Designing a nanobody against the antitoxin HipB

The target is HipB, the antitoxin of a type II toxin-antitoxin system from Gammaproteobacteria. The site lies mostly in its N-terminal half, on helices and a short connecting loop, where leucines sit among polar and charged side chains. The binder is a 115-residue nanobody, numbered sequentially rather than by an antibody scheme.

Target sequence: MIYSPKQLANQLLLIRTKNNWTQQDIAAKAGVKQATISNFENDPERCQLQTVFKIMQALQVHMQVSDTALNTMSDEDSW

Starting nanobody: QVQLQESGGGLVQPGGSLRLSCAASGSISGLQAMGWYRQPPGKQREWVATILRSGSILYADSVKGRFAISRDNAKNTVYLQMNDLKPEDTAVYYCNAYEGDSQSWGQGTQVTVSS

Predicted complex (target, then binder):
């Protein structure tokens, strides 16, 4: 579960390194400069949201938004 | 300018365990991640596990639950604990380190799982 820009950046860095992709590879796919990728990985809290989405698309990942107030296991029929 | 030295490889029976070590030296203060890759005989190198400077970890599906990556910050060493080894885990295991666009690789350590 991701709760912060730093947690998101860490997860995206894992995906980039797992795939042996360079910052330059991702920058080219995202249409941004390599420095933008570097700045995101080092200081994600200052990155514009539009840029974060470009990076996510270049890394072939998607954002899902869910209600974190999920009830605990009420799928059993009482009646 | 990061130097990586793997150790701990060897011959082991199926179901056995090995612990690999990767000691990092040189200009290591800026490393973002360290990890392990492996190259099975006659196949392409494949990713195994990564640990970030932050402590976040990811594993390949084929080793999840059997392998554990960890780091000793005092020794600048990353470990790969390999349990329940199978013949398909036979490979040269390489340590890797990332800083920005720079990558460093070790020379590799052979792991052979054979009955």

All structures here are predictions, and the effect of each swap is inferred from computation rather than measured. Every swap is in the binder, and each variant is compared with the parent sequence, the best design up to that point. The first parent is the starting nanobody, which the modelling cannot place reliably on HipB.

With L58Y in CDR2, the modelled interface improves greatly. The binder now has a defined pose, with Y58 lying against target Q11 and L14 and hydrogen bonding to Q11. A ring with a polar tip plausibly suits this mix of greasy and polar neighbours. This variant becomes the parent sequence.

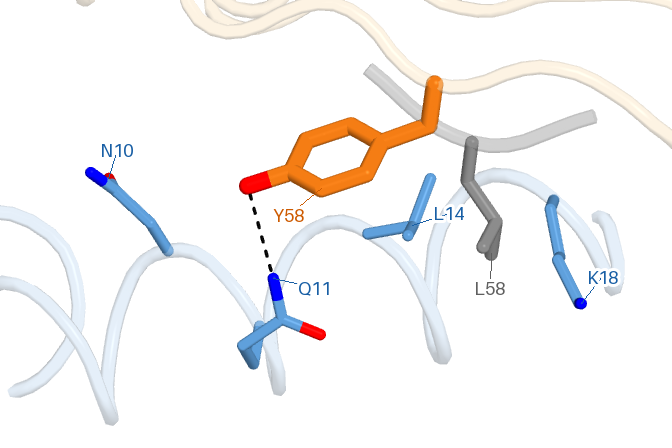
L58Y near target Q11 and L14, with the old side chain gray, the new one orange and target residues blue. Dashes in these pictures mark polar contacts in a single prediction; the text counts only contacts that most of the models share.

Y58R, at the same position, is expected to be a much weaker binder. The tyrosine's contacts with target Q11 and L14 give way to an uncertain placement. Arginine can hydrogen bond too, but its flexible, charged side chain is probably a poor cover for a leucine. Y58 stays.

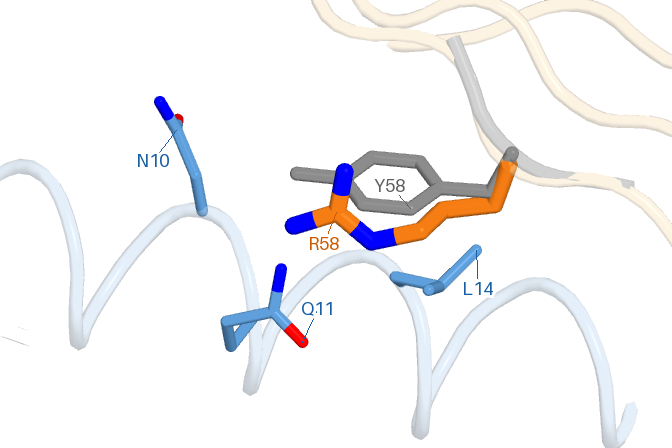
Y58R laid onto the parent's pose, near target Q11 and L14.

Q32H in CDR1 together with L52F in CDR2 underperforms badly in silico. In the parent, Q32 touches target L13 and hydrogen bonds to R16 and E41, while L52 rests on target N10 and L13. The variant has no dependable pose. Rigid rings may fit poorly here, though either swap could be responsible, and neither is kept.

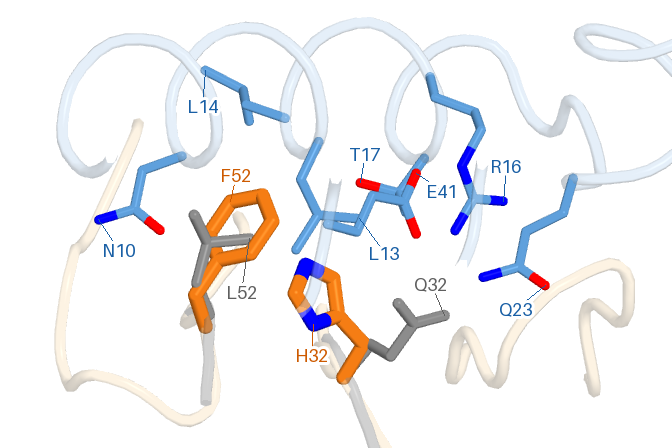
Q32H and L52F laid onto the parent's pose, near target N10, L13, R16 and E41.

When CDR1 takes A33Y, the modelled interface deteriorates sharply. Alanine sits directly against target T17, and with tyrosine the binder no longer settles into a clear position. There is probably too little room for a ring, and A33 remains.

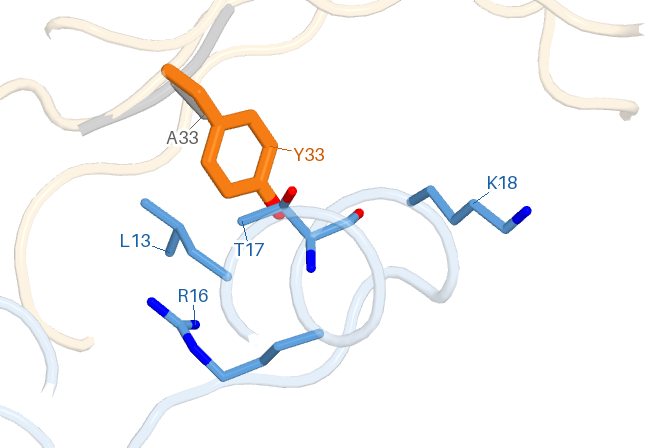
A33Y laid onto the parent's pose, near target T17.

The CDR3 pair Y98F and Q103K outperforms the parent in silico. F98 still lies against target T17 and N20 but lacks the tyrosine's hydrogen bonds to them. K103 keeps the glutamine's bond to the target N20 backbone, adds another to that residue, and rests along N20 and T22. Binder Y37 loses contact with N20. Lysine's reach may help it cover this loop, but the gain belongs to the pair, and both swaps enter the parent sequence.

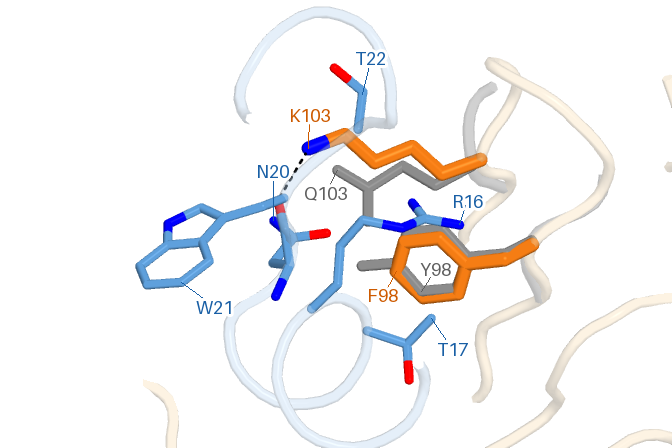
Y98F and Q103K near target T17, N20 and T22.

Combining Y58L with K103N gives what is expected to be a far weaker binder. L58 touches target L14 and K18 but leaves Q11. N103 hydrogen bonds to target N20 without the lysine's backbone bond or packing. Both side chains are smaller and may cover their patches less well. Neither is adopted.

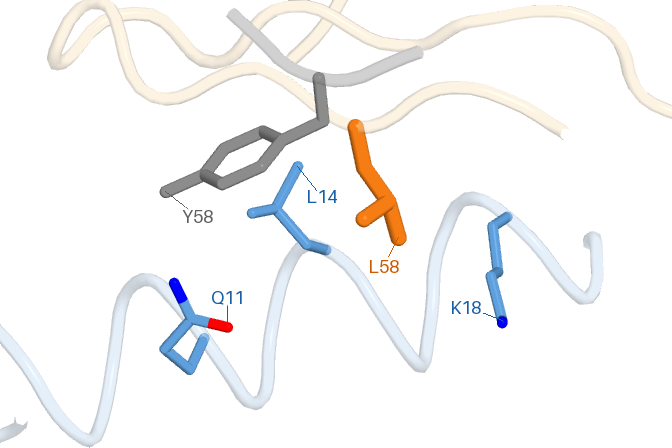
Y58L near target Q11, L14 and K18.

G100Q in CDR3 makes the modelled interface much worse. Glycine only grazes target R16 and Q23, whereas glutamine hydrogen bonds to target S38 and, through its own backbone, to Q23. However, binder D101 loses its bond to the Q23 backbone, and binder Q32 leaves target L13. The loop may need glycine's small size or flexibility more than new bonds, so G100 stays.

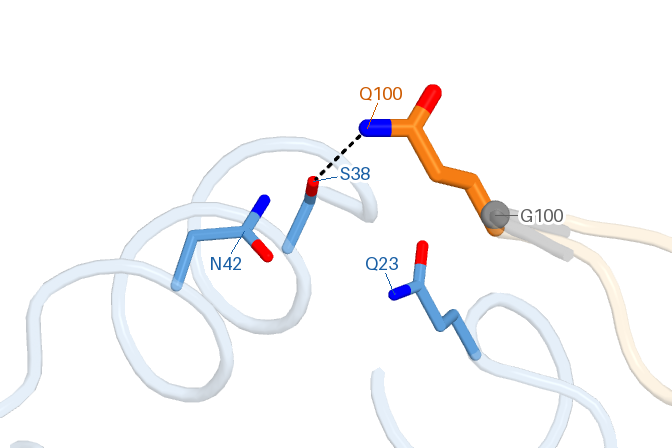
G100Q near target Q23 and S38.

Y58L paired with K103Q also underperforms by a wide margin in silico. Leucine again trades target Q11 for K18, and glutamine bonds to target N20 without lying along the loop. Binder R53 loses its bond to target N42, suggesting effects beyond the swapped positions. The parent is unchanged.

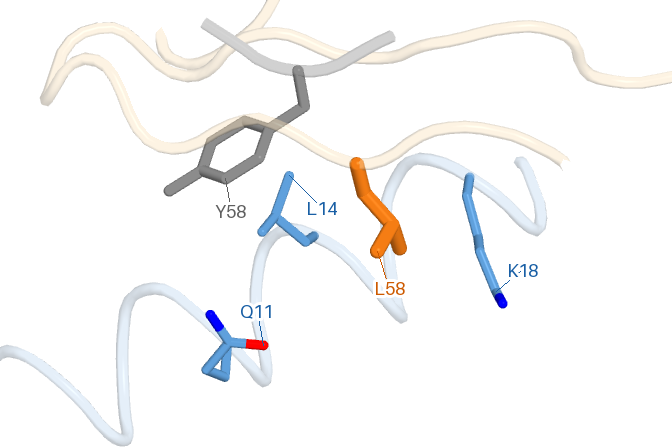
Y58L, from the variant with K103Q, near target Q11, L14 and K18.

With S102G and K103S in CDR3, the modelled interface is about as good as before. S102 has no lasting target contact, while G102 brushes target N20 and T22. S103 loses the lysine's packing but hydrogen bonds to N20, including through its own backbone. Contacts elsewhere are both gained and lost, and the parent is retained.

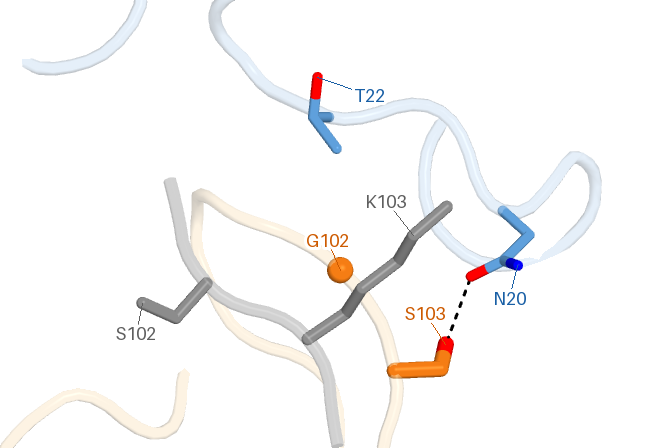
S102G and K103S near target N20 and T22.

D101R, a charge reversal in CDR3, is expected to bind much more weakly. Aspartate hydrogen bonds to the backbone of target Q23 and Q24 and touches Q34. Arginine still reaches Q24 and Q34 but loses the backbone bonds, and binder Q32 parts from target L13 and E41. A short carboxylate can accept bonds from backbone NH groups, which arginine cannot, and this may explain the loss. D101 is kept.

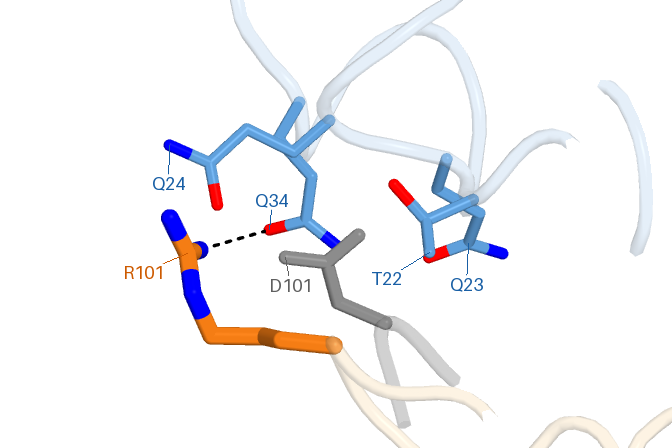
D101R near target Q23, Q24 and Q34.

K103S alone underperforms in silico. Serine retains a hydrogen bond to target N20 but loses the bond to its backbone and the packing on N20 and T22. Since the same swap is neutral alongside S102G, that glycine appears to compensate, perhaps by letting the binder's backbone approach N20. The parent keeps its lysine.

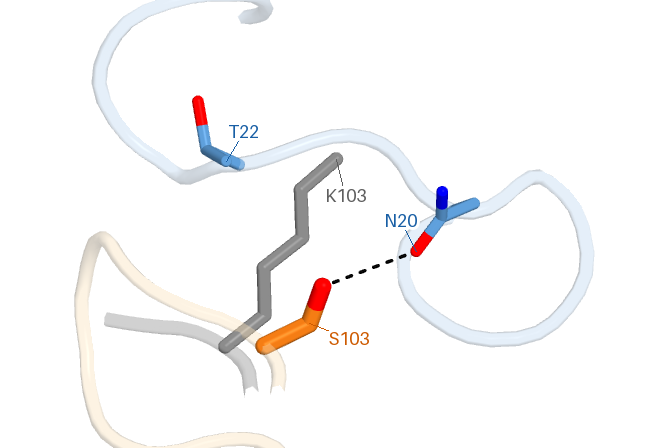
K103S near target N20 and T22.

The modelled interface deteriorates severely under F98K plus D101G, and no reliable pose remains. The swaps remove both the ring lying on target T17 and N20 and the carboxylate bonded to the Q23 and Q24 backbone. Their separate costs cannot be told apart, and both are discarded.

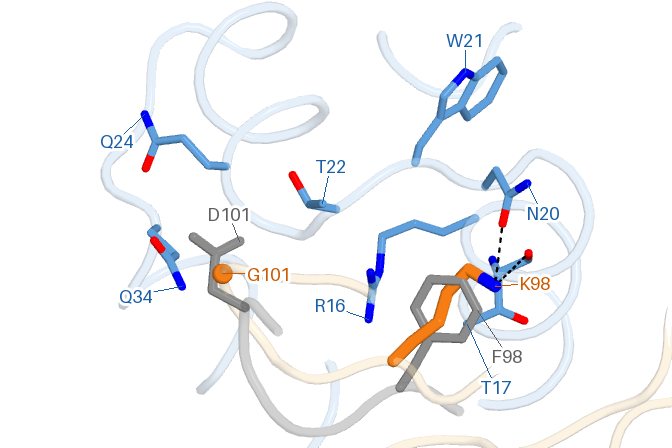
F98K and D101G near target T17, N20, Q24 and Q34.

K103N by itself is expected to be a far weaker binder, so it is not retained. Like serine, asparagine bonds to target N20 without lysine's packing or its bond to the target backbone, and binder A33 also loses target T17. Side-chain length seems to matter here, although the contacts do not clearly explain why asparagine fares worse than serine.

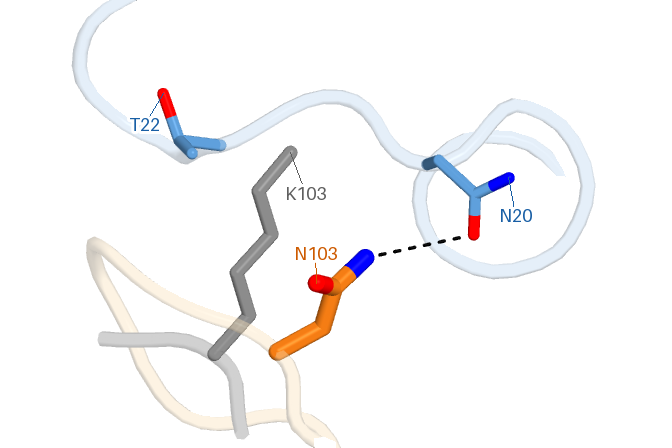
K103N near target N20 and T22.

Q32E in CDR1 improves the modelled interface. Glutamate stays against target L13, turns the hydrogen bond with R16 into a salt bridge, and adds packing and a hydrogen bond with Q23. The former partner E41 is now a nearby like charge, a cost that the salt bridge apparently outweighs. Binder F98 gains contact with target W21. Binder Y58 loses its bond to target Q11, and binder D101 its bond to the Q23 backbone, so neither bond seems essential. E32 joins the parent sequence.

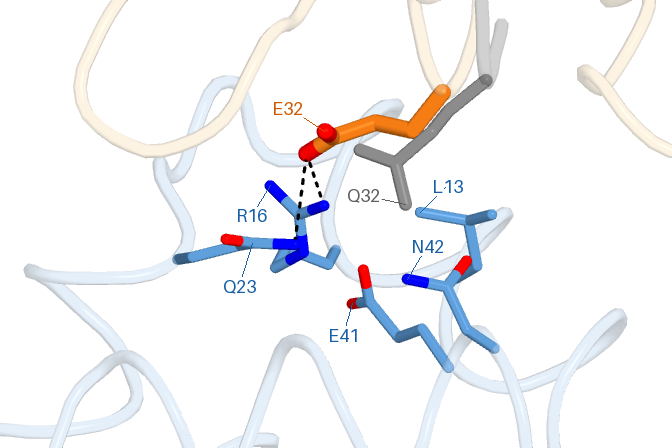
Q32E near target L13, R16, Q23 and E41.

F98Y, which restores the original CDR3 tyrosine, underperforms heavily in silico. Y98 hydrogen bonds to target N20 and the T17 backbone, but of phenylalanine's packing on T17, N20 and W21, only that on T17 survives. In this background, close ring packing seems worth more than the hydroxyl's bonds. F98 stays.

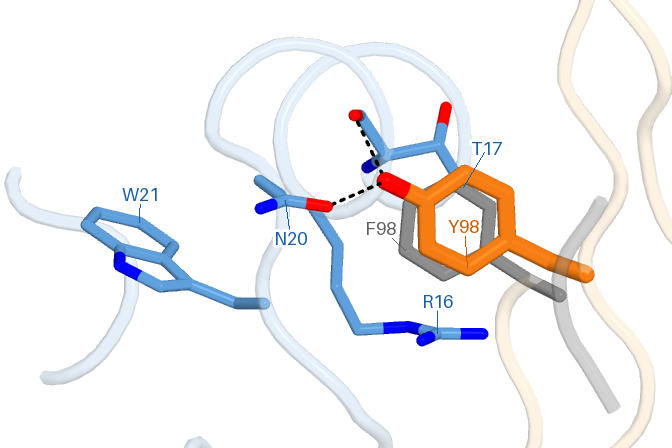
F98Y near target T17, N20 and W21.

With F98S and D101N, the expected binding is much weaker. S98 touches only target T17, leaving N20 and W21, while N101 keeps the aspartate's packing and backbone bond at target Q24. Binder E32 also loses target Q23. The contacts point toward the missing ring, but the lost charge may matter too. Neither swap is carried forward.

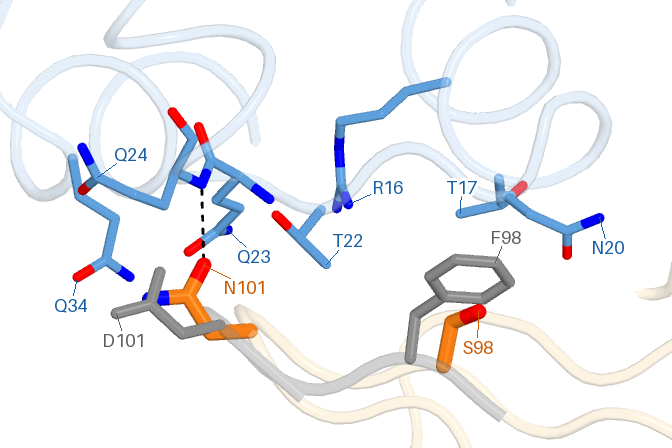
F98S and D101N near target T17, N20 and Q24.

S102D in CDR3 causes a large deterioration in the modelled interface and is dropped. Serine only skims target T22, and aspartate makes no consistent contact, so direct contacts explain little. Binder E32 and G100 lose contacts with target Q23, and binder F98 leaves W21. A second negative charge beside binder D101 may distort the loop.

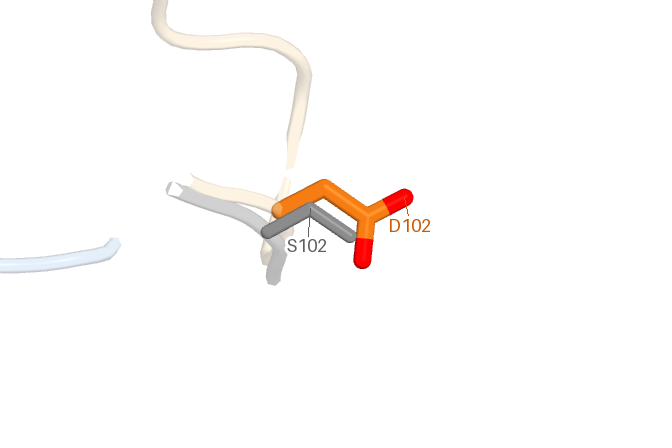
S102D, with no target residue close enough to be drawn.

The best design overall carries Q32E, L58Y, Y98F and Q103K. It has a confidently predicted interface and is expected to be a far stronger binder than the starting nanobody.

Final nanobody: QVQLQESGGGLVQPGGSLRLSCAASGSISGLEAMGWYRQPPGKQREWVATILRSGSIYYADSVKGRFAISRDNAKNTVYLQMNDLKPEDTAVYYCNAFEGDSKSWGQGTQVTVSS

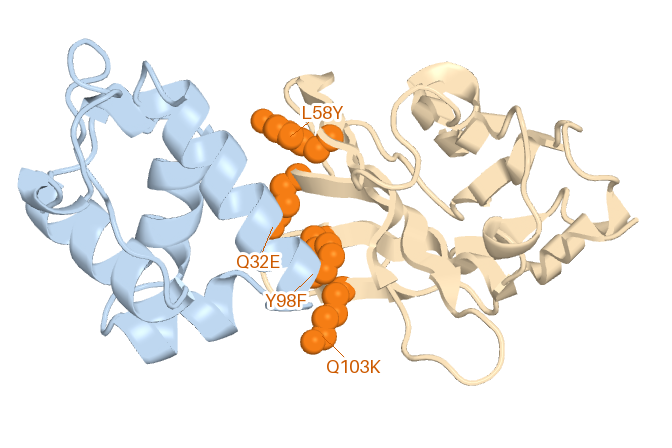
The final complex, with the target pale blue, the binder pale orange and side chains that differ from the start as orange spheres.

The predictions favor a binder that covers the helix face at target L13, L14 and T17 and follows the loop into Q23 and Q24. On the helix, they favor tyrosine at binder position 58 over target L14, a small residue at 33 against target T17, and glutamate at 32 paired with target R16. Binder W47, T50 and L52 supply further packing, though none is varied alone. In CDR3, the preferences are phenylalanine at 98 against target T17, N20 and W21, glycine at 100, aspartate at 101 by the target Q24 backbone, and lysine at 103 along target N20 and T22.

The predictions disfavor bulk at binder positions 33 and 100, arginine at 58 or 101, and aspartate at 102. They also disfavor shortening K103, although serine is tolerated with glycine at 102. A new hydrogen bond is a poor guide by itself, since tyrosine at 98 and glutamine at 100 both add bonds while losing packing, and both are predicted to weaken binding.